Researcher: The target is a plasmid stabilization system protein from Pseudomonadota.

Target sequence: MPRIIITEGATQGLERCRLFLAEKSPLAAARAARAIAQQFELLETEPEIGRPWEEFPQLRELLIPFGDSGFVALYRYEPNDNALYVLAFRHQKEAGY

Starting antibody Fv, with heavy (HC) and light (LC) chains each numbered sequentially: VH: EVQLVQSGAEVKKPGSSVKVSCKASGGNFNNYVYSWVRQAPGQGLEWMGVILPLLDLTNYAQKFQGRVTITADESTSTAYMELSSLRSEDTAVYYCARRLELIGLYDSWGQGTLVTVSS VL: NFMLTQPHSVSESPGKTVTISCTRSSGSIGDSYVQWYQQRPGSAPTTVIYEDSKRPSGVPDRFSGSIDSSSNSASLTISGLKTEDEADYYCQSFDNSLTQYVFGGGTKLTVL

Folding the sequences together gives this model.
């Protein structure tokens, strides 16, 4: 099973999402954190579950459902390194990463 | 509203290079995908390549590999396409486009830049 | 790799329905999503269909896209034709083996 490595870009996206939710509801922010952690654990067992990008097939996106919407994690799976790098993170309704 | 504004028309000699700019306004420039498409006079559309500025990743159509370079400058919110070793058949309108969704939707296009290659 | 073949031109009267075909030469049309672009003279292209059949915001529902696996083709259908629909139309799909987009040759729609 690959190690899940959260890069600086993904950390910034995760923090942005946490602050946005916490401003509206600290309880919602906590529930979102659990949903995200559960989906990152899924990547350990199913590292290729994310939808590959056509233009950059080394990149994949994982949709993380939450409420009426969700989050998107951009990641790269490196089987030769036994590692998976989460490169960016956003709320589904954000424009881009 | 996002708007893509391209640099002006250029006239170039064979063997030279051209660099076309595409400035984005609005939104977070670094987080979108930008493609370049060209159209020779009276001809169809031809895909040249793409950049993801966030990761500085590029992908070029096989036809242009070795002659095209696509770059991005976050500080000016500008994508660039440079085509070298110009020939008369490179005379075309060059478009940049931004992809709204990860697959298939280019929701904004630049106005186009005419590049004429003649001696 | 593959080519996308479109008719060179089609014409039809206002109020009628037209269908523009886009046939994939090798591999399956279903292997990648198909987009359709409209280009009026002197203008940049705009997207009218993406992901086979979805319409961007602002595109009228009289524009529709479909896939026919048996003929290995995609189709753009425009009902209730208006004179402003007179344009060139291009299909586009993705070639996974070359990791690049492919455009069809384009179809000139004349509304008479």
């Amino acid at each position: 099973m690959p190690r899940i490595i959260i890069t600086e870009g993904a950390t910034q996206g995760l923090e942005r999402c946490r602050l946005f939710l916490a401003e509206k509801s600290p309880l919602a922010a906590a529930r979102a954190a659990r949903a995200i952690a559960q989906q990152f654990e899924l990547l350990e067992t199913e590292p290729e579950i994310g939808r590959p990008w056509e233009e950059f097939p080394q990149l994949r996106e994982l949709l993380i459902p939450f409420g009426d919407s969700g989050f998107v994690a951009l990641y790269r799976y490196e089987p030769n390194d036994n590692a998976l790098y989460v490169l960016a993170f956003r709320h589904q309704k954000e424009a881009g990463y | 509203e996002v708007q893509l504004v391209q640099s002006g028309a250029e006239v170039k000699k064979p063997g030279s290079s051209v660099k076309v700019s595409c400035k984005a306004s609005g939104g977070n420039f670094n987080n979108y995908v930008y493609s370049w498409v060209r159209q020779a006079p009276g001809q169809g559309l031809e895909w040249m390549g793409v950049i993801l500025p966030l990761l500085d990743l590029t992908n070029y159509a096989q036809k242009f590999q070795g002659r095209v370079t696509i770059t991005a400058d976050e500080s000016t919110s500008t994508a660039y396409m440079e085509l070298s070793s110009l020939r008369s058949e490179d005379t075309a309108v060059y478009y940049c486009a931004r992809r709204l969704e990860l697959i298939g939707l280019y929701d904004s296009w630049g106005q186009g830049t005419l590049v004429t290659v003649s001696s | 790799n593959f080519m996308l073949t479109q008719p060179h031109s089609v014409s039809e009267s206002p109020g009628k329905t037209v269908t523009i075909s886009c046939t994939r030469s090798s591999g399956s049309i279903g292997d990648s999503y198909v987009q359709w672009y409209q280009q009026r003279p002197g203008s940049a292209p705009t997207t009218v269909i993406y992901e086979d059949s979805k319409r961007p915001s602002g595109v009228p529902d009289r524009f529709s896209g479909s896939i026919d696996s048996s003929s290995n083709s995609a189709s753009l259908t425009i009902s209730g034709l208006k004179t402003e629909d007179e344009a060139d139309y291009y299909c586009q799909s993705f070639d996974n083996s070359l990791t690049q987009y492919v455009f069809g040759g384009g179809t000139k729609l004349t509304v008479l």

Modeller: All structures and binding effects here are computed predictions, not experimental measurements.

Researcher: What's the likely effect of HC asparagine 31 to tryptophan with HC leucine 57 to methionine?

Modeller: Likely a gain in binding, so this becomes the template. HC Met57 keeps the leucine's contacts with target Phe56 and Leu59 and adds Gln58. HC Trp31 gives up a hydrogen bond to target Tyr97 and only grazes Ala95, while HC Glu101 gains a salt bridge to target Arg90. Neither swap can be credited alone.

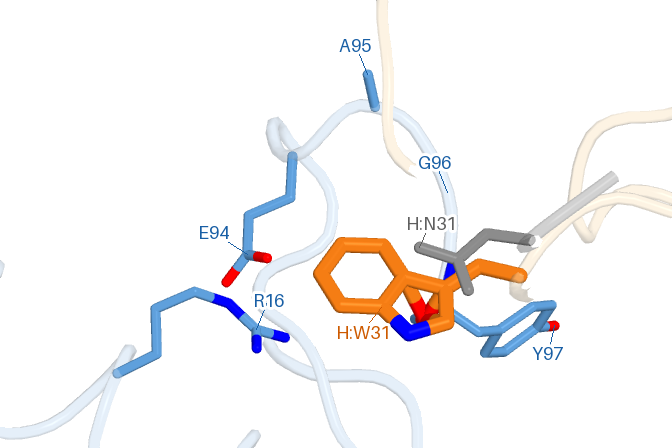
HC asparagine 31 to tryptophan near target Ala95 and Tyr97, with the old side chain gray, the new orange and the target blue. Dashes in these pictures mark polar contacts in a single prediction; only those that persist from model to model count as bonds in the text.

Researcher: Would HC glycine 104 to asparagine, LC threonine 99 to valine and LC tyrosine 101 to asparagine be affinity-maturing?

Modeller: Yes, predicted affinity rises, and all three join the template. HC Asn104 hydrogen-bonds to target Glu54, where glycine had no lasting contact. LC Val99 sits more snugly against target Glu55 and Pro57. LC Asn101 keeps the hydrogen bond to target Glu55 but loses the one to Glu54.

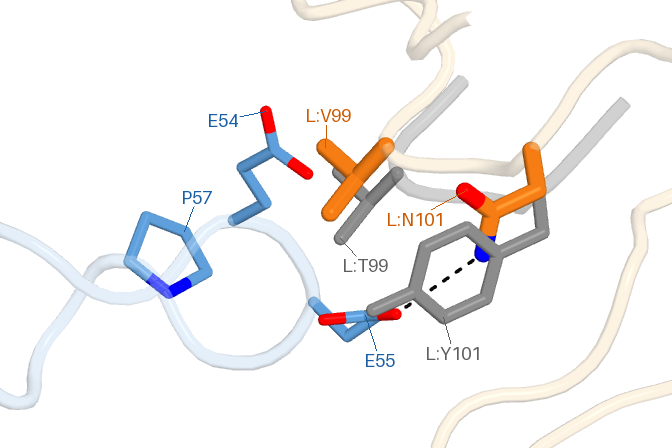
LC threonine 99 to valine and tyrosine 101 to asparagine, with target Glu54, Glu55 and Pro57.

Researcher: I only have budget for improvements. Do HC asparagine 28 to arginine, glutamate 101 to phenylalanine and asparagine 104 to glutamine qualify?

Modeller: They don't; predicted binding falls sharply. HC Arg28 lands near the like-charged target Arg16, HC Phe101 cannot keep the salt bridge to target Arg90, and HC Gln104 loses the hydrogen bond to target Glu54. Any of these could contribute.

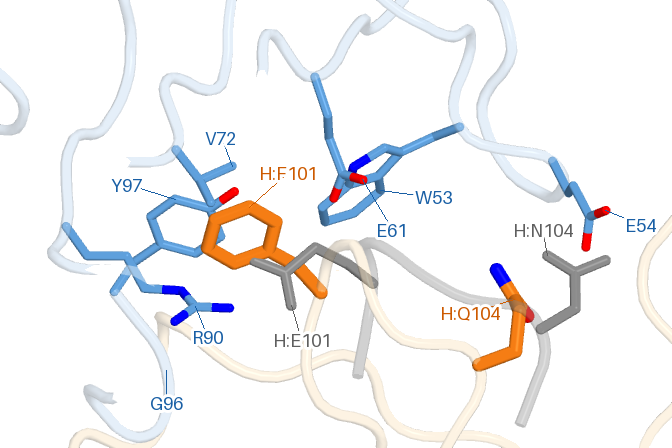
HC glutamate 101 to phenylalanine and asparagine 104 to glutamine, with target Trp53, Glu54 and Arg90.

Researcher: Is binding worse than the template's after HC tryptophan 31 to tyrosine and LC serine 32 to glycine?

Modeller: No, it is predicted to be about the same, so the template stays. There, HC Trp31 now lies against target Ala88, Phe89 and Arg90. Tyrosine instead meets target Arg90, Glu94 and Ala95 and hydrogen-bonds to Arg16, perhaps an even trade. LC position 32 only brushes target Glu54 either way.

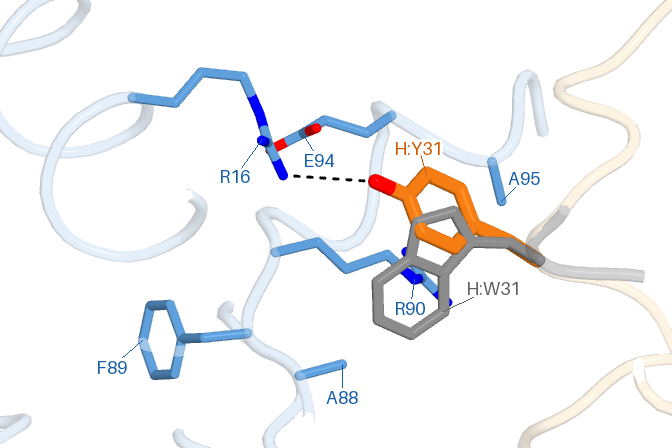
HC tryptophan 31 to tyrosine, with target Arg16, Arg90 and Ala95.

Researcher: What should I expect from HC tryptophan 31 to asparagine with HC asparagine 104 to glutamine?

Modeller: Likely a loss in binding. The small HC Asn31 leaves target Ala88, Phe89 and Arg90, and HC Gln104, one carbon longer than asparagine, again misses the hydrogen bond to target Glu54.

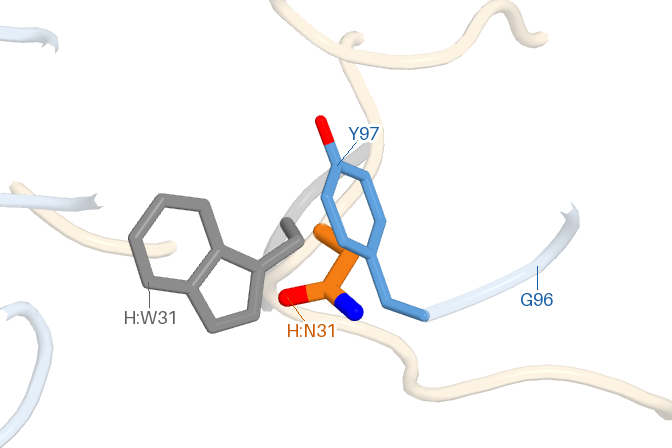
HC tryptophan 31 to asparagine near target Gly96 and Tyr97, with the old binder overlaid on the new pose.

Researcher: Would HC glutamate 101 to tyrosine with HC leucine 102 to isoleucine mature affinity?

Modeller: No, predicted affinity erodes badly. HC Tyr101 and Ile102 both add contact with target Val72, but the salt bridge from HC position 101 to target Arg90 becomes a hydrogen bond. HC Leu100 and LC Val99 also lose packing. The contacts don't readily explain so large a drop.

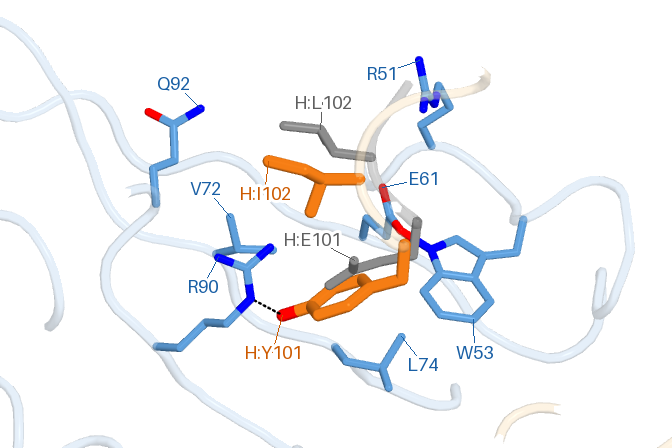
HC glutamate 101 to tyrosine and leucine 102 to isoleucine, with target Glu61, Val72 and Arg90.

Researcher: Does HC arginine 99 to lysine with HC leucine 102 to arginine earn a place in my budget?

Modeller: It does; predicted binding goes up, and both swaps enter the template. HC Lys99 forms salt bridges with target Glu54 and Glu55, where arginine bridged only Glu55. HC Arg102 trades backbone hydrogen bonds for a salt bridge to target Glu61 and contact with Tyr97. Pairing with these acids plausibly outweighs sitting near target Arg90.

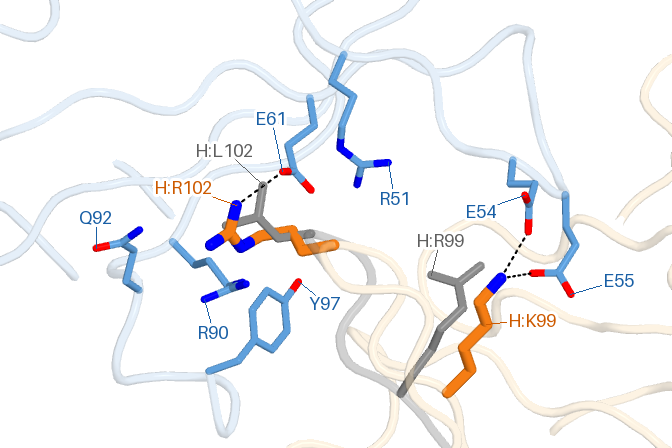
HC arginine 99 to lysine and leucine 102 to arginine, with target Glu54, Glu55 and Glu61.

Researcher: Is the binder worse after HC tryptophan 31 to aspartate, glutamate 101 to arginine and arginine 102 to leucine?

Modeller: Yes, its predicted binding is far worse. HC Asp31 pairs with target Arg90 but surrenders the tryptophan's broad packing. HC Arg101 brings positive charge near that same arginine, and HC Leu102 drops the salt bridge to target Glu61.

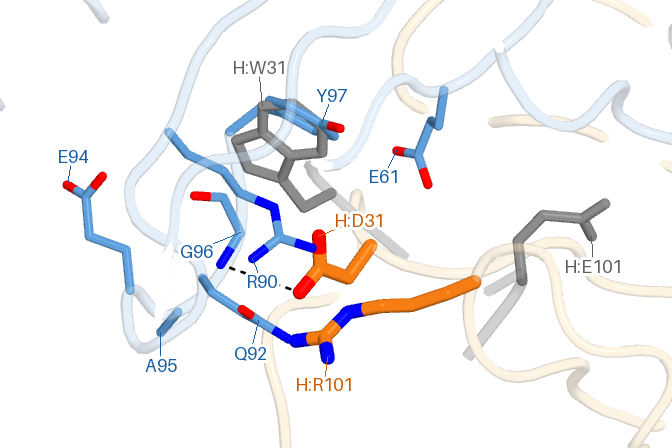
HC tryptophan 31 to aspartate and glutamate 101 to arginine, with target Glu61, Arg90 and Gly96.

Researcher: What's the likely effect of HC leucine 54 to phenylalanine, HC asparagine 104 to leucine and LC phenylalanine 94 to tyrosine?

Modeller: Likely a large loss in binding. The local contacts don't explain it: HC Phe54 still meets target Ala88, HC Leu104 rests on target Glu54, and LC Tyr94 adds a hydrogen bond to that glutamate's backbone. Elsewhere, HC Trp31 slips off target Phe89 and Arg90, which may matter.

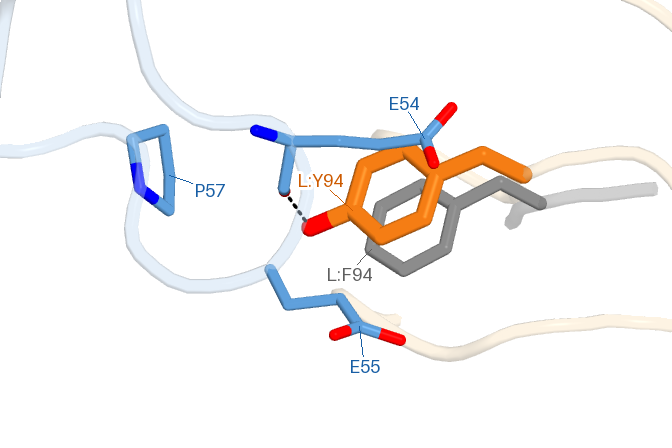
LC phenylalanine 94 to tyrosine, with target Glu54, Glu55 and Pro57.

Researcher: Would HC leucine 52 to methionine with HC tyrosine 106 to lysine count as affinity maturation?

Modeller: No, modelled affinity drops steeply. HC Met52 touches target Trp53 and Phe56 as leucine did, but HC Lys106 loses the tyrosine's hydrogen bond to target Glu55 and finds no stable partner. Adding positive charge near an acidic loop does not guarantee a salt bridge.

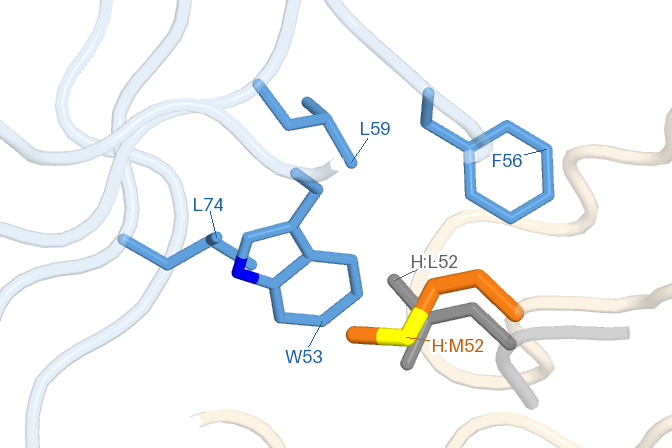
HC leucine 52 to methionine, with target Trp53 and Phe56.

Researcher: Does HC tryptophan 31 to asparagine with HC arginine 102 to leucine qualify for my budget?

Modeller: It doesn't; predicted binding goes far down. HC Asn31 meets target Gly96 and Tyr97 in place of the wider patch around Leu74 and Phe89, and HC Leu102 has no charge to offer target Glu61.

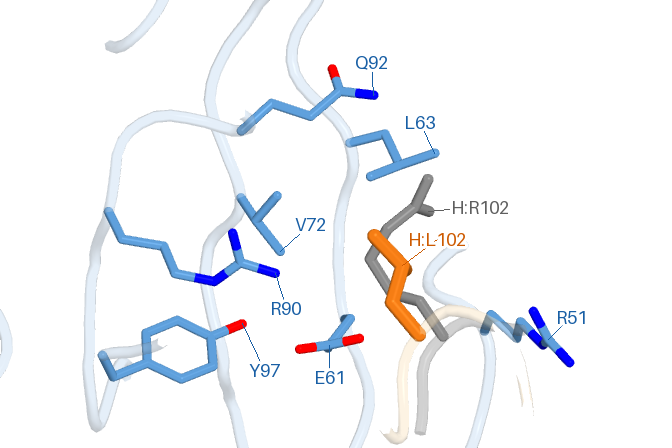
HC arginine 102 to leucine, with target Arg51, Glu61 and Tyr97.

Researcher: Is binding worse after HC valine 33 to tyrosine and LC phenylalanine 94 to tyrosine?

Modeller: Yes, it is predicted to be much worse. HC Tyr33 adds target Glu55 to its contacts with Trp53 and Phe56, and LC Tyr94 again bonds to the backbone of target Glu54. Yet HC Trp31, Leu54 and Glu101 lose contacts, so the added bulk may disturb the wider fit.

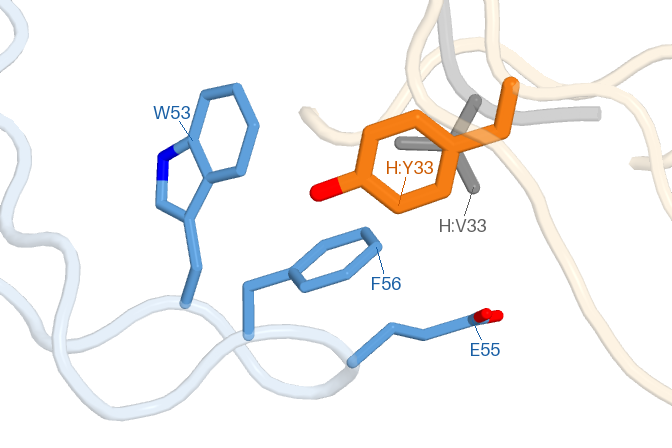
HC valine 33 to tyrosine, with target Trp53, Glu55 and Phe56.

Researcher: What's likely with HC valine 33 to methionine, HC methionine 57 to phenylalanine and LC phenylalanine 94 to glycine?

Modeller: Likely a large loss in binding. HC Met33 gains contact with target Glu55, but HC Phe57 loses target Gln58. Glycine removes the LC ring that lay against target Glu54 and Glu55, and HC Lys99 loses its bridge to target Glu54, suggesting a less well supported acidic loop.

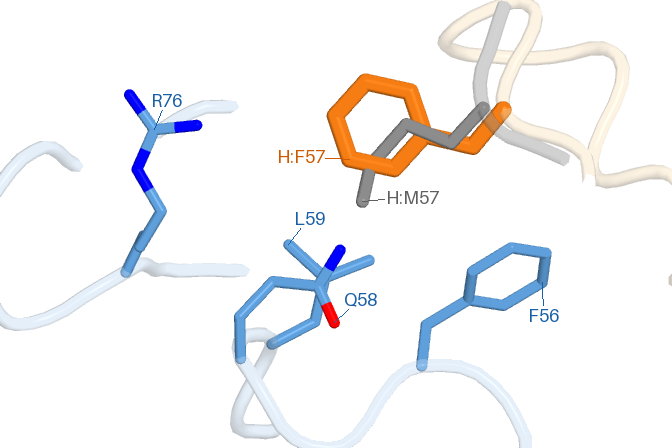
HC methionine 57 to phenylalanine, with target Phe56, Gln58 and Leu59.

Researcher: Would HC leucine 100 to alanine, HC arginine 102 to leucine and LC tyrosine 33 to serine mature affinity?

Modeller: No, they erode predicted affinity. Both HC swaps give up contact with target Tyr97, and HC Leu102 touches target Glu61 without the salt bridge. LC Ser33 offers only a glancing contact with target Glu54.

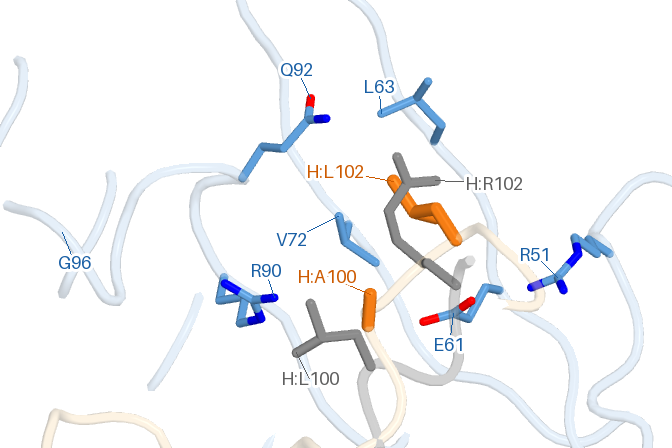
HC leucine 100 to alanine and arginine 102 to leucine, with target Glu61 and Val72.

Researcher: Do HC tryptophan 31 to glutamate, HC arginine 102 to glutamate and LC phenylalanine 94 to tyrosine make my budget?

Modeller: They don't; computed binding falls heavily. HC Glu31 rests only on target Gly96. HC Glu102 pairs with target Arg90 but faces the like-charged Glu61, the arginine's former partner. LC Tyr94 repeats its bond to the target backbone.

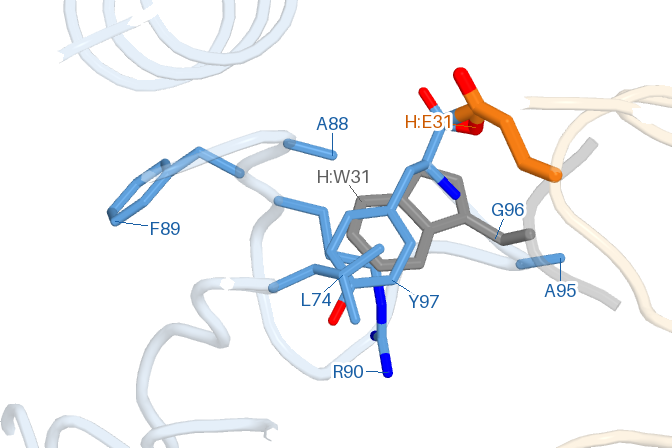
HC tryptophan 31 to glutamate, with target Phe89, Arg90 and Gly96.

Researcher: Is the binder worse after HC asparagine 28 to tyrosine, tryptophan 31 to isoleucine and glutamate 101 to isoleucine?

Modeller: No, predicted binding is about the same, and the template stays. HC Tyr28 trades a hydrogen bond to target Glu94 for contact with Ala95. HC Ile31 leaves the patch around target Phe89 but bonds backbone to backbone with Tyr97. HC Ile101 loses hydrogen bonds yet lies against target Trp53, Glu55 and Phe56 without a repelling charge. These exchanges may cancel out.

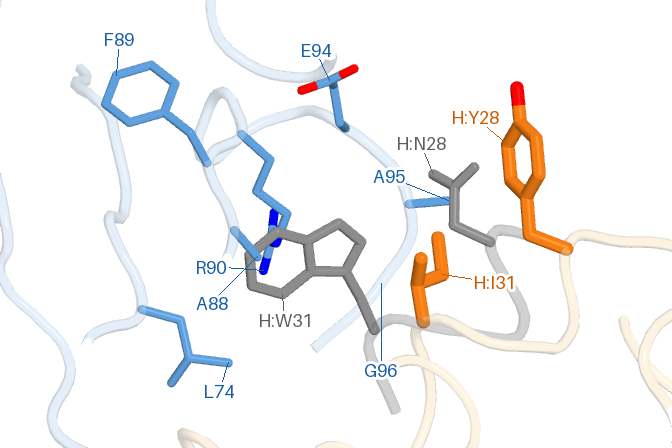
HC asparagine 28 to tyrosine and tryptophan 31 to isoleucine, with target Phe89, Glu94 and Ala95.

Researcher: What's the likely effect of HC glutamate 101 to arginine with HC asparagine 104 to glutamine?

Modeller: Likely a loss in binding. HC Gln104 does hydrogen-bond to target Glu54 here, which the template's asparagine now only skims. But HC Arg101 sits against the positive target Arg90, and HC Trp31 shifts off target Leu74, Ala88 and Phe89, which may cost more.

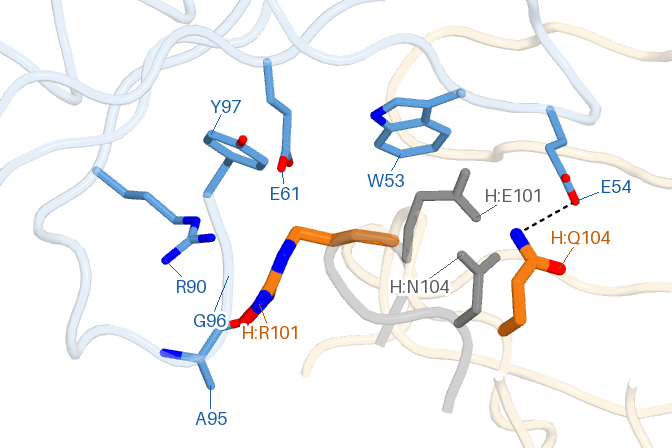
HC glutamate 101 to arginine and asparagine 104 to glutamine, with target Trp53, Glu54 and Arg90.

Researcher: Which design is best overall?

Modeller: The standing template, with HC Trp31, Met57, Lys99, Arg102 and Asn104 plus LC Val99 and Asn101. It is predicted to bind far better than the start, with a confidently modelled interface.

Final sequence: VH: EVQLVQSGAEVKKPGSSVKVSCKASGGNFNWYVYSWVRQAPGQGLEWMGVILPLLDMTNYAQKFQGRVTITADESTSTAYMELSSLRSEDTAVYYCARKLERINLYDSWGQGTLVTVSS VL: NFMLTQPHSVSESPGKTVTISCTRSSGSIGDSYVQWYQQRPGSAPTTVIYEDSKRPSGVPDRFSGSIDSSSNSASLTISGLKTEDEADYYCQSFDNSLVQNVFGGGTKLTVL

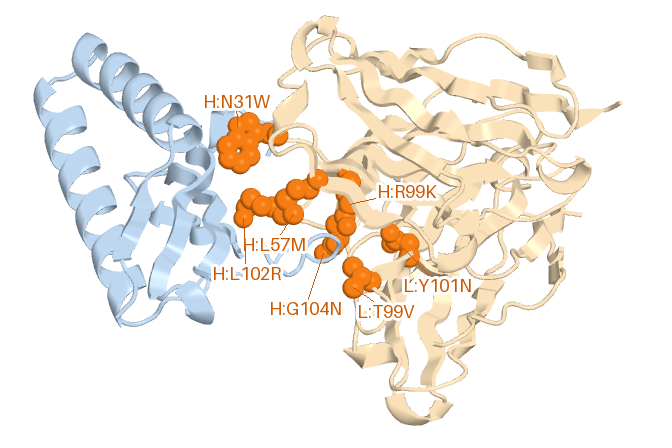
The final complex, with the target pale blue, the binder pale orange and the changed side chains as orange spheres.

Researcher: What does this target want from a binder?

Modeller: The predictions favor well-placed positive charges: HC Lys99 against target Glu54 and Glu55, and HC Arg102 against target Glu61. HC Tyr106 and LC Asn101 supply hydrogen bonds to target Glu55, with the ring of LC Phe94 alongside. They also favor moderately sized hydrophobic side chains at HC 33, 52 and 57 over the patch of target Trp53, Phe56 and Leu59. HC 31 seems to suit an aromatic or hydrophobic residue, with tryptophan reaching target Leu74 and Phe89.

They disfavor returning HC 31 to asparagine or making it acidic, removing HC Arg102, putting arginine at HC 101 near target Arg90, enlarging HC Val33, and replacing LC Phe94 or HC Tyr106. Every mutant combines swaps, so each preference is an inference. Overall, the predictions favor preserving the whole fit over adding one local contact.